Minibinder swaps against 6,7-dimethyl-8-ribityllumazine synthase

The target was 6,7-dimethyl-8-ribityllumazine synthase from Bacteria candidate phyla.

Target sequence: MTQIPNKSKVSTFDASGWKIGIVVAQFNSNITKQLLKNVLQRAKDYKINRSDIEVIHVAGSVEIPLLLQTMAKKGTYDALVALGCVVKGETAHFDYVCKYATEGILRVQLDHCMPIAFGVLMCDNFDQAESRTHLSGEHLDAVLHQAKATKSLK

Starting binder sequence: GKELYVYAYPYYNSKGKKAYIYQIYADPDDEEDENFVTIIKKKNGEYKLRDPDNEEYIYRVNSEEELEELIEKGKKILEEYRKKEGLK

Predicted starting complex, target first:
């Protein structure tokens, strides 16, 4: 009998006291509520208290970058998370919305040296988006490890 | 006693057919409430139920009556979870 090794999630670390800012789009809330839930649950594995997580809701993905910039300028967050869902065919401006959000979030991250998880789903249909909701927890893993690495270089 | 709400969200699946996601929660105005149940149709008459802790269960559903029973099961799961966690 051969036992297949258990494939692990990314290992966690003690991030107690870390402050996290989350900007979540309300458009496609059936999806973005699940994205937020996965991030909040995963944050507990890093010992991050809910009281140290600030959640701001915005109408859609195009509204995310300005709020992220505002949070980054405060200088009080160790990492930020962008959560949204854009589905092709639900807006006449799918490509524009995706480009606006992507470039805006990247700009904020680099201009402010602020680790930002890019948790905006950009999908061909809702079935695809629903199947990918678990990724927001993995995006949190990536941004927290990036923040830890960034802090070690300072 | 808190009244539970069932929202049915239409969507088009990968085959272009209309389907529904059902979400069950206690406060429709609390956008940060993590404590909800999701029920979504998969393939071949299967439905996935995701509980407040993100544990997933697969059910075979062969009729509208069985779907209604699954939705009622989801409500009971949420009620029991809220009681266990001390939520009002």
């Amino acid at each position: 009998m051969t036992q297949i090794p258990n494939k692990s999630k990314v290992s966690t670390f003690d991030a107690s006291g870390w402050k996290i800012g989350i900007v979540v789009a309300q458009f496609n809330s059936n999806i973005t509520k699940q994205l937020l839930k996965n991030v909040l649950q995963r944050a507990k594995d890093y010992k991050i208290n809910r009281s140290d997580i600030e959640v701001i809701h915005v109408a859609g993905s195009v509204e995310i970058p300005l709020l992220l910039q505002t949070m980054a300028k405060k200088g009080t967050y160790d990492a930020l998370v962008a959560l949204g869902c854009v589905v092709k065919g639900e807006t006449a401006h799918f490509d524009y919305v995706c480009k606006y959000a992507t470039e805006g979030i990247l700009r904020v991250q680099l201009d402010h040296c602020m680790p930002i998880a890019f948790g905006v789903l950009m999908c061909d249909n809702f079935d695809q988006a629903e199947s990918r909701t678990h990724l927001s927890g993995e995006h949190l893993d990536a941004v927290l490890h990036q923040a830890k690495a960034t802090k070690s270089l300072k | 006693g808190k009244e539970l709400y069932v929202y049915a969200y239409p969507y088009y699946n990968s085959k272009g057919k209309k389907a529904y996601i059902y979400q069950i929660y206690a406060d429709p105005d609390d956008e940060e409430d993590e404590n909800f149940v999701t029920i979504i149709k998969k393939k071949n008459g299967e439905y996935k139920l995701r509980d407040p802790d993100n544990e997933e269960y697969i059910y075979r559903v062969n009729s509208e009556e069985e779907l209604e029973e699954l939705i009622e099961k989801g409500k009971k799961i949420l009620e029991e979870y809220r009681k266990k966690e001390g939520l009002k």

All structures were predicted, and each effect came from comparing modelled interfaces rather than from measurement.

Swapping the binder's tyrosine 9 to methionine made no real difference to the calculation. Both side chains rested against the target's helical Asn30 from the first strand, suggesting that this contact did not need an aromatic ring. The starting design remained the running best.

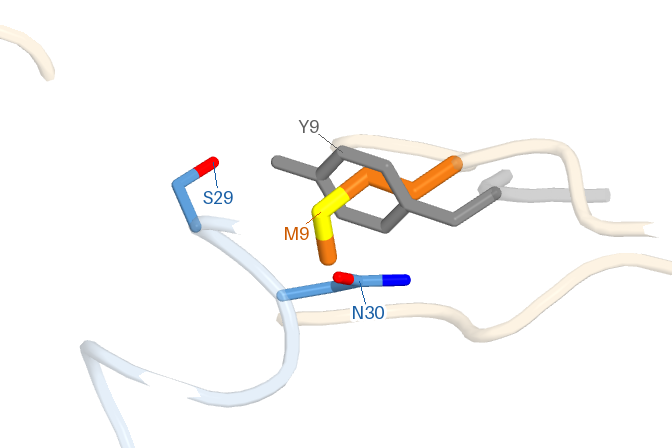
Tyrosine 9 to methionine near target Ser29 and Asn30, with the old side chain gray, the new one orange and target residues blue. In every panel, a dashed line is a polar contact in that particular model; the description keeps to bonds found in a majority of the models.

The calculation was also indifferent to glutamate 31 to aspartate, which was not kept. From a binder loop, Glu31 had hydrogen bonded to the target's Gln26 and His57 and lain against the histidine. The shorter aspartate only grazed them, so those bonds apparently contributed little.

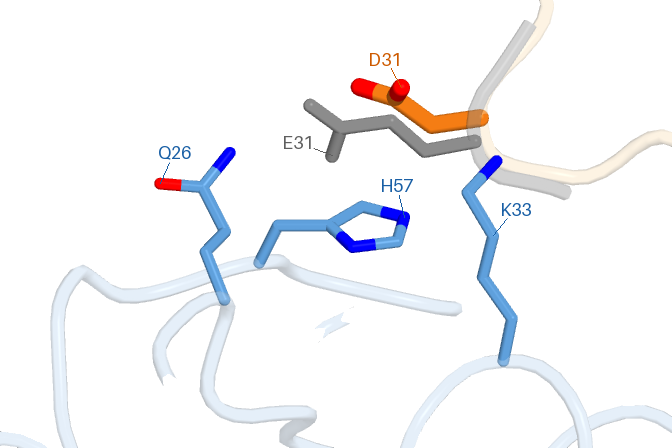
Glutamate 31 to aspartate, with target Gln26, Lys33 and His57.

A mutant combining tyrosine 9 to aspartate, lysine 42 to arginine and asparagine 54 to alanine was strongly disfavored and could not be placed reliably on the target. The binder's Asn54 had hydrogen bonded to Gln34, Lys37, Asn38 and Gln41 along a target helix, which an alanine side chain cannot do. That loss was a plausible cause, though the other swaps could have contributed.

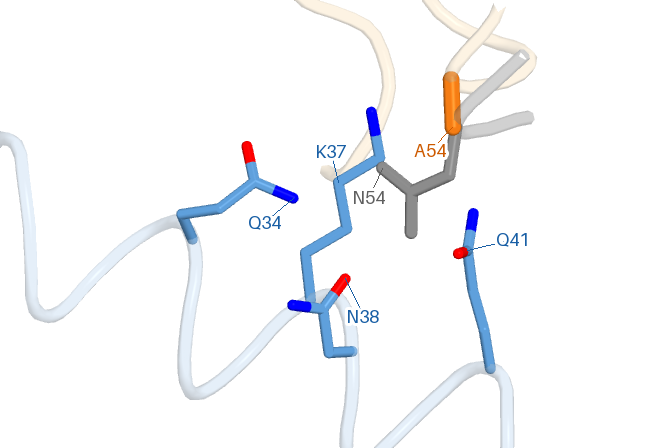
Asparagine 54 to alanine, with target Gln34, Lys37, Asn38 and Gln41.

Asparagine 13 to aspartate, glutamine 23 to aspartate and phenylalanine 36 to isoleucine were together heavily disfavored, leaving no trustworthy binding mode. In the running best, Asn13 only brushed the target's Asp127, Gln23 hydrogen bonded to the backbone of its Asn30, and the Phe36 loop residue covered its Lys33, Gln34 and Lys37. Isoleucine may have been a poor substitute for that broad ring, but the swaps were not separated here.

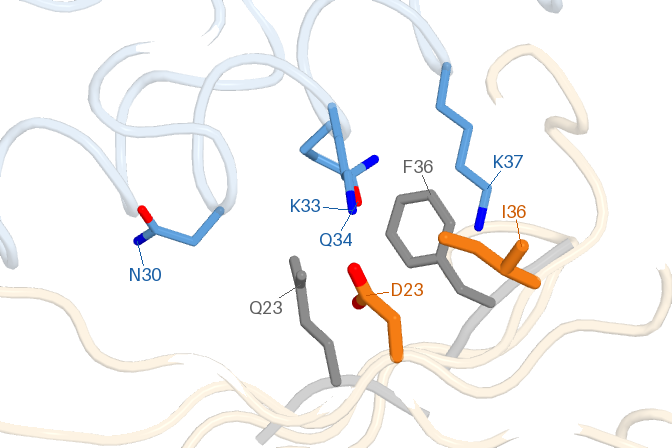
Phenylalanine 36 to isoleucine and glutamine 23 to aspartate, with target Asn30, Lys33, Gln34 and Lys37.

The calculation disfavored tyrosine 22 to tryptophan, glutamate 31 to valine and asparagine 54 to aspartate as a set. Binder position 22 made no lasting contact either way, while Val31 stayed against the target's His57 and gained a backbone hydrogen bond to its Lys33. Asp54 kept the bond to target Gln34 and formed a salt bridge with Lys37, but lost Asn38 and Gln41, perhaps because a carboxylate cannot donate hydrogen bonds as an amide does. The binder also shifted, and its Arg50 let go of target Gln34.

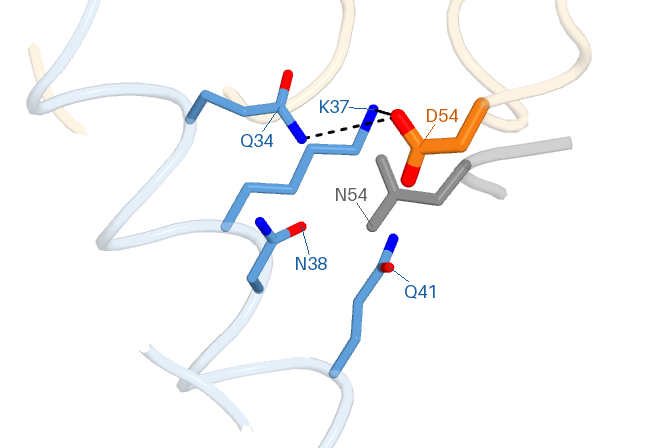
Asparagine 54 to aspartate, with target Gln34, Lys37, Asn38 and Gln41.

On its own, glutamine 23 to aspartate was neither favored nor disfavored, and the running best stood. This second-strand position lost its hold on the target's Asn30, but the binder's Ile21 moved against that residue, possibly compensating. The swap alone therefore did not account for the earlier triple mutant that contained it.

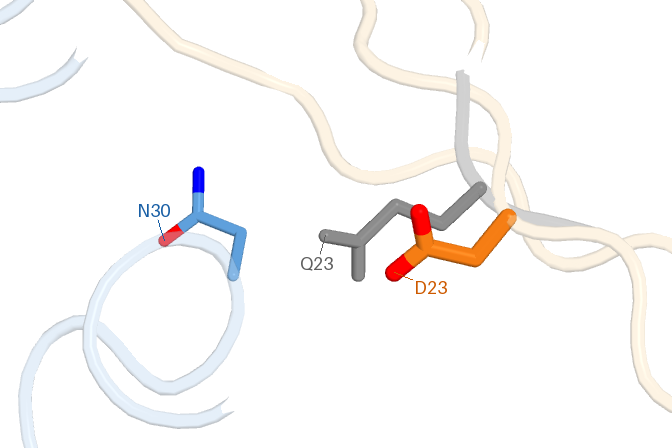
Glutamine 23 to aspartate beside target Asn30.

Pairing glutamate 31 to glutamine with phenylalanine 36 to leucine was sharply disfavored, and no dependable complex emerged. Since the binder had tolerated losing Glu31's hydrogen bonds, suspicion fell on removing the Phe36 ring from the target helix, although neither swap was tested alone.

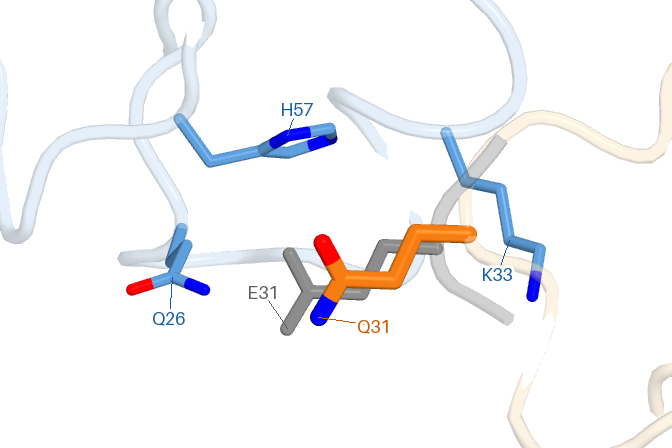
Glutamate 31 to glutamine, with target Gln26, Lys33 and His57.

Glutamate 31 to lysine was favored by the calculation and became the running best. Lys31 gave up the hydrogen bonds to the target's Gln26 and His57 but still lay against the histidine. Both it and the binder's Asp30 gained backbone hydrogen bonds to target Lys33. The loop may have settled better, though Val31 had made such a bond in a disfavored mutant, so that bond was no guarantee.

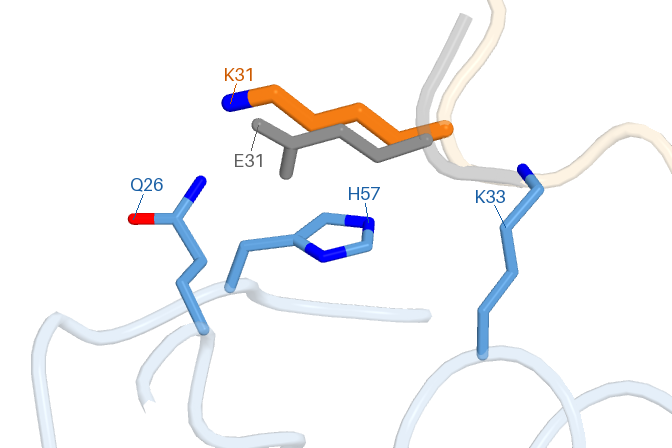
Glutamate 31 to lysine, with target Gln26, Lys33 and His57.

Tyrosine 12 to tryptophan with lysine 31 to glutamate was disfavored. Trp12, on the first strand, lost the tyrosine's faint contact with target Phe126. The restored Glu31 leaned on the target's His57 without the bond to Lys33, and the binder's Glu32 lost its hydrogen bond to His57. This fitted a preference for lysine at 31, though the tryptophan may have shared the cost.

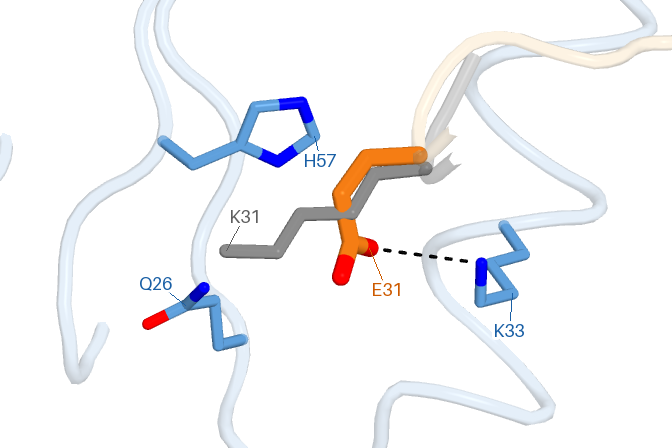
Lysine 31 to glutamate, with target Gln26, Lys33 and His57.

The calculation strongly disfavored a mutant carrying tyrosine 11 to phenylalanine, isoleucine 40 to serine and aspartate 51 to leucine. Phe11 still met the target's Phe126, and Ser40 added a hydrogen bond to its Glu130. However, Leu51 lost the backbone bond that Asp51 had made to target Lys37, and the binder's Ser14 lost its bond to target Asp127. Either loss, or the smaller side chain at 40, might have outweighed the gains.

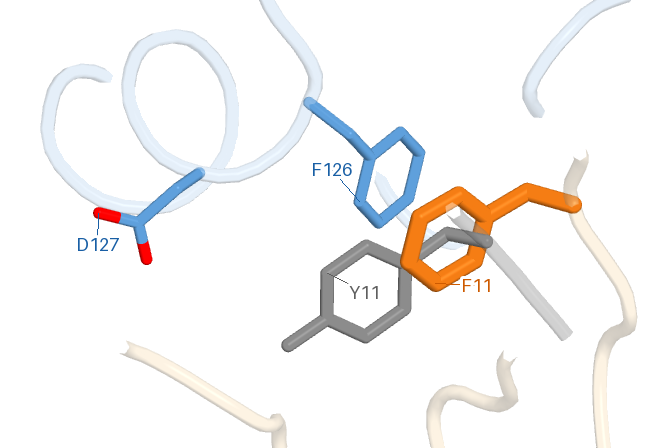
Tyrosine 11 to phenylalanine, with target Phe126 and Asp127.

Glutamine 23 to phenylalanine, glutamate 34 to valine and glutamate 55 to lysine were favored together, and all entered the running best. Phe23 spread over the target's Asn30, Lys33 and Gln34, where glutamine had reached only Asn30. In the binder loop, Val34 gave up a salt bridge to target Lys44 and nestled against Leu36, Lys37 and Leu40, having previously packed only on Leu40. Binder position 55 stayed clear of the target. Broader nonpolar contact with the helix probably paid for the lost polar bonds, including those from binder residues 30 and 31 to Lys33, but no single swap could be credited.

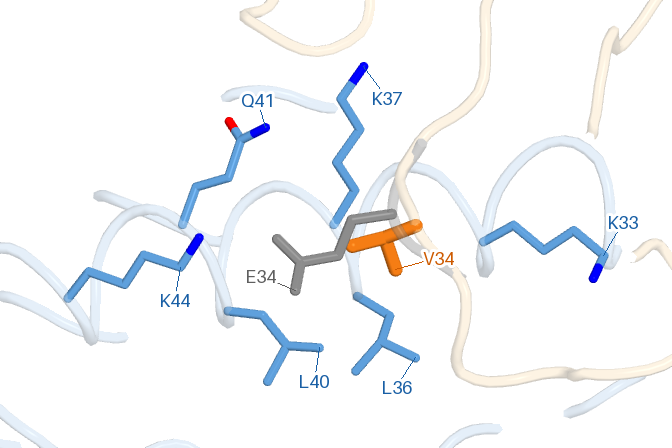
Glutamate 34 to valine, with target residues including Leu36, Lys37, Leu40 and Lys44.

Arginine 60 to lysine left the calculation essentially unmoved and was dropped. Neither side chain, on the binder's fifth strand, had a steady contact with the target.

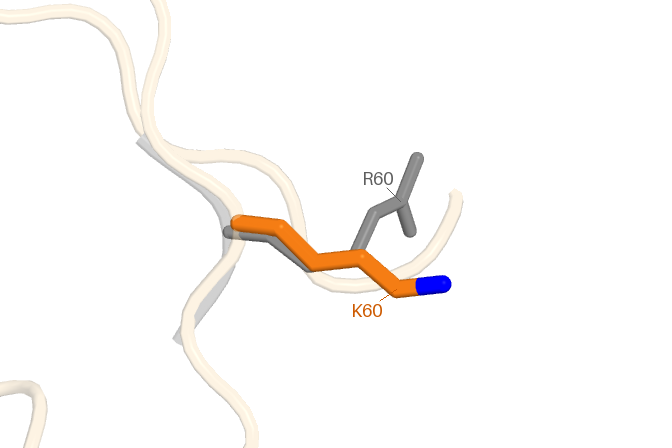
Arginine 60 to lysine, with no target residue near enough to draw.

Glutamate 32 to aspartate plus arginine 60 to lysine likewise came out level with the running best, which was retained. The shorter loop residue kept the salt bridge to the target's Arg50 and the contact with its Val55, and added a hydrogen bond to its His57. Elsewhere, a few contacts slipped, including the binder's Tyr25 against target Lys33.

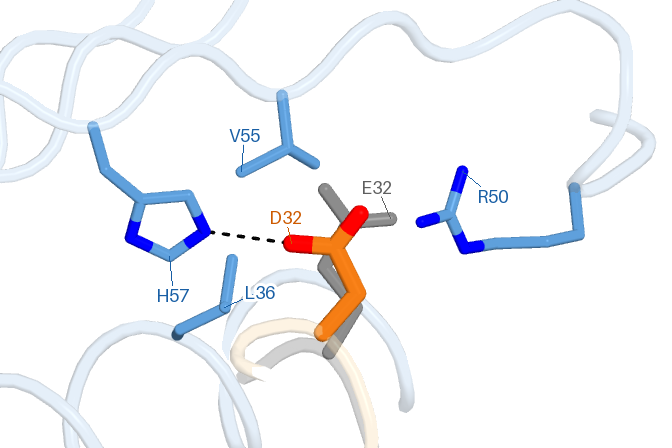
Glutamate 32 to aspartate, with target Leu36, Arg50, Val55 and His57.

With alanine 19 to arginine, glutamate 32 to aspartate was favored, and the pair became the running best. Asp32 again added the bond to target His57, while the binder's Arg50 and Asn54 regained contact with target Gln34 and its Phe23 lost it. Position 19, on the second strand, made no stable contact before or after. Because Asp32 had brought no gain alongside Lys60, the contacts did not fully explain this result.

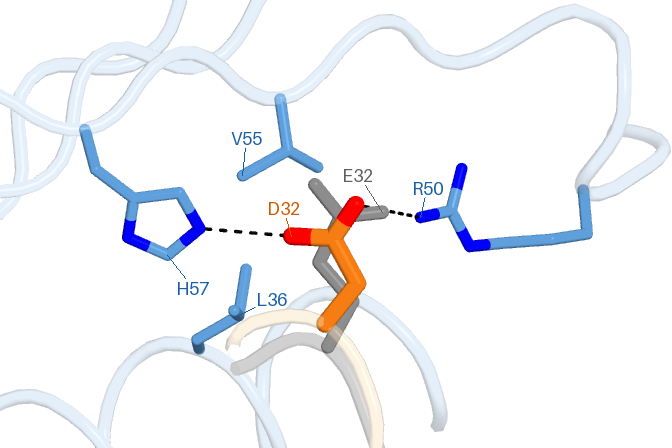
Glutamate 32 to aspartate in the Arg19 mutant, with target Leu36, Arg50, Val55 and His57.

Tyrosine 25 to threonine was strongly disfavored by the calculation, with no credible placement on the target. The second-strand tyrosine had lain against the target's Lys33. Threonine was probably too short to cover that lysine's hydrocarbon stem, though the ring may also have supported the binder's own fold.

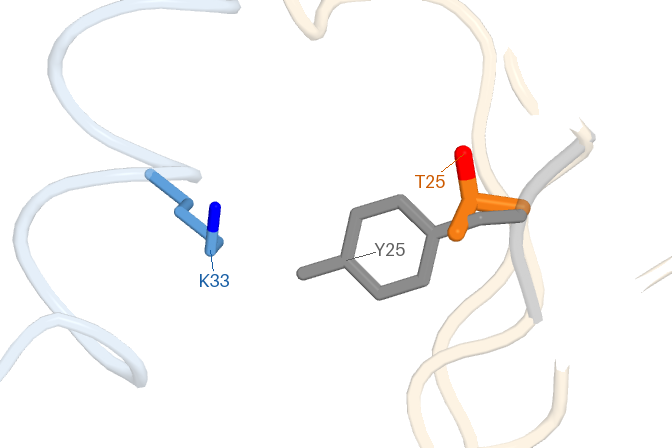
Tyrosine 25 to threonine, overlaid on the earlier design's pose, with target Lys33.

The overall best carried Arg19, Phe23, Lys31, Asp32, Val34 and Lys55. It was strongly favored over the starting design, and its interface was predicted with confidence.

Final binder sequence: GKELYVYAYPYYNSKGKKRYIYFIYADPDDKDDVNFVTIIKKKNGEYKLRDPDNKEYIYRVNSEEELEELIEKGKKILEEYRKKEGLK

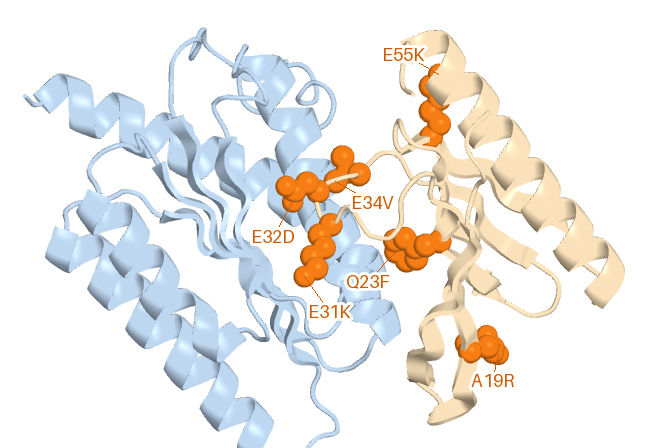
The final complex, with the target pale blue, the binder pale orange and side chains differing from the start as orange spheres.

Overall, the predictions favored covering the target helix from Asn30 to Leu40 with binder aromatics at 23, 25 and 36 and a small nonpolar residue at 34. Further along that helix, they favored designs retaining the amide of Asn54 and the backbone bonds from Asp51 and Pro52. Near the target's His57 and Arg50, the preferred binder loop had lysine at 31 and an acid at 32. At the target's Phe126 and Glu130, the best design offered Tyr11 and Ile40 for packing and Lys42, Lys48 and Arg50 for salt bridges, though none was tested singly. The clearest thing to avoid was shrinking the binder's Tyr25. Replacing its Phe36, Ile40, Asp51 or Asn54 was also disfavored, but only ever in combination with other swaps.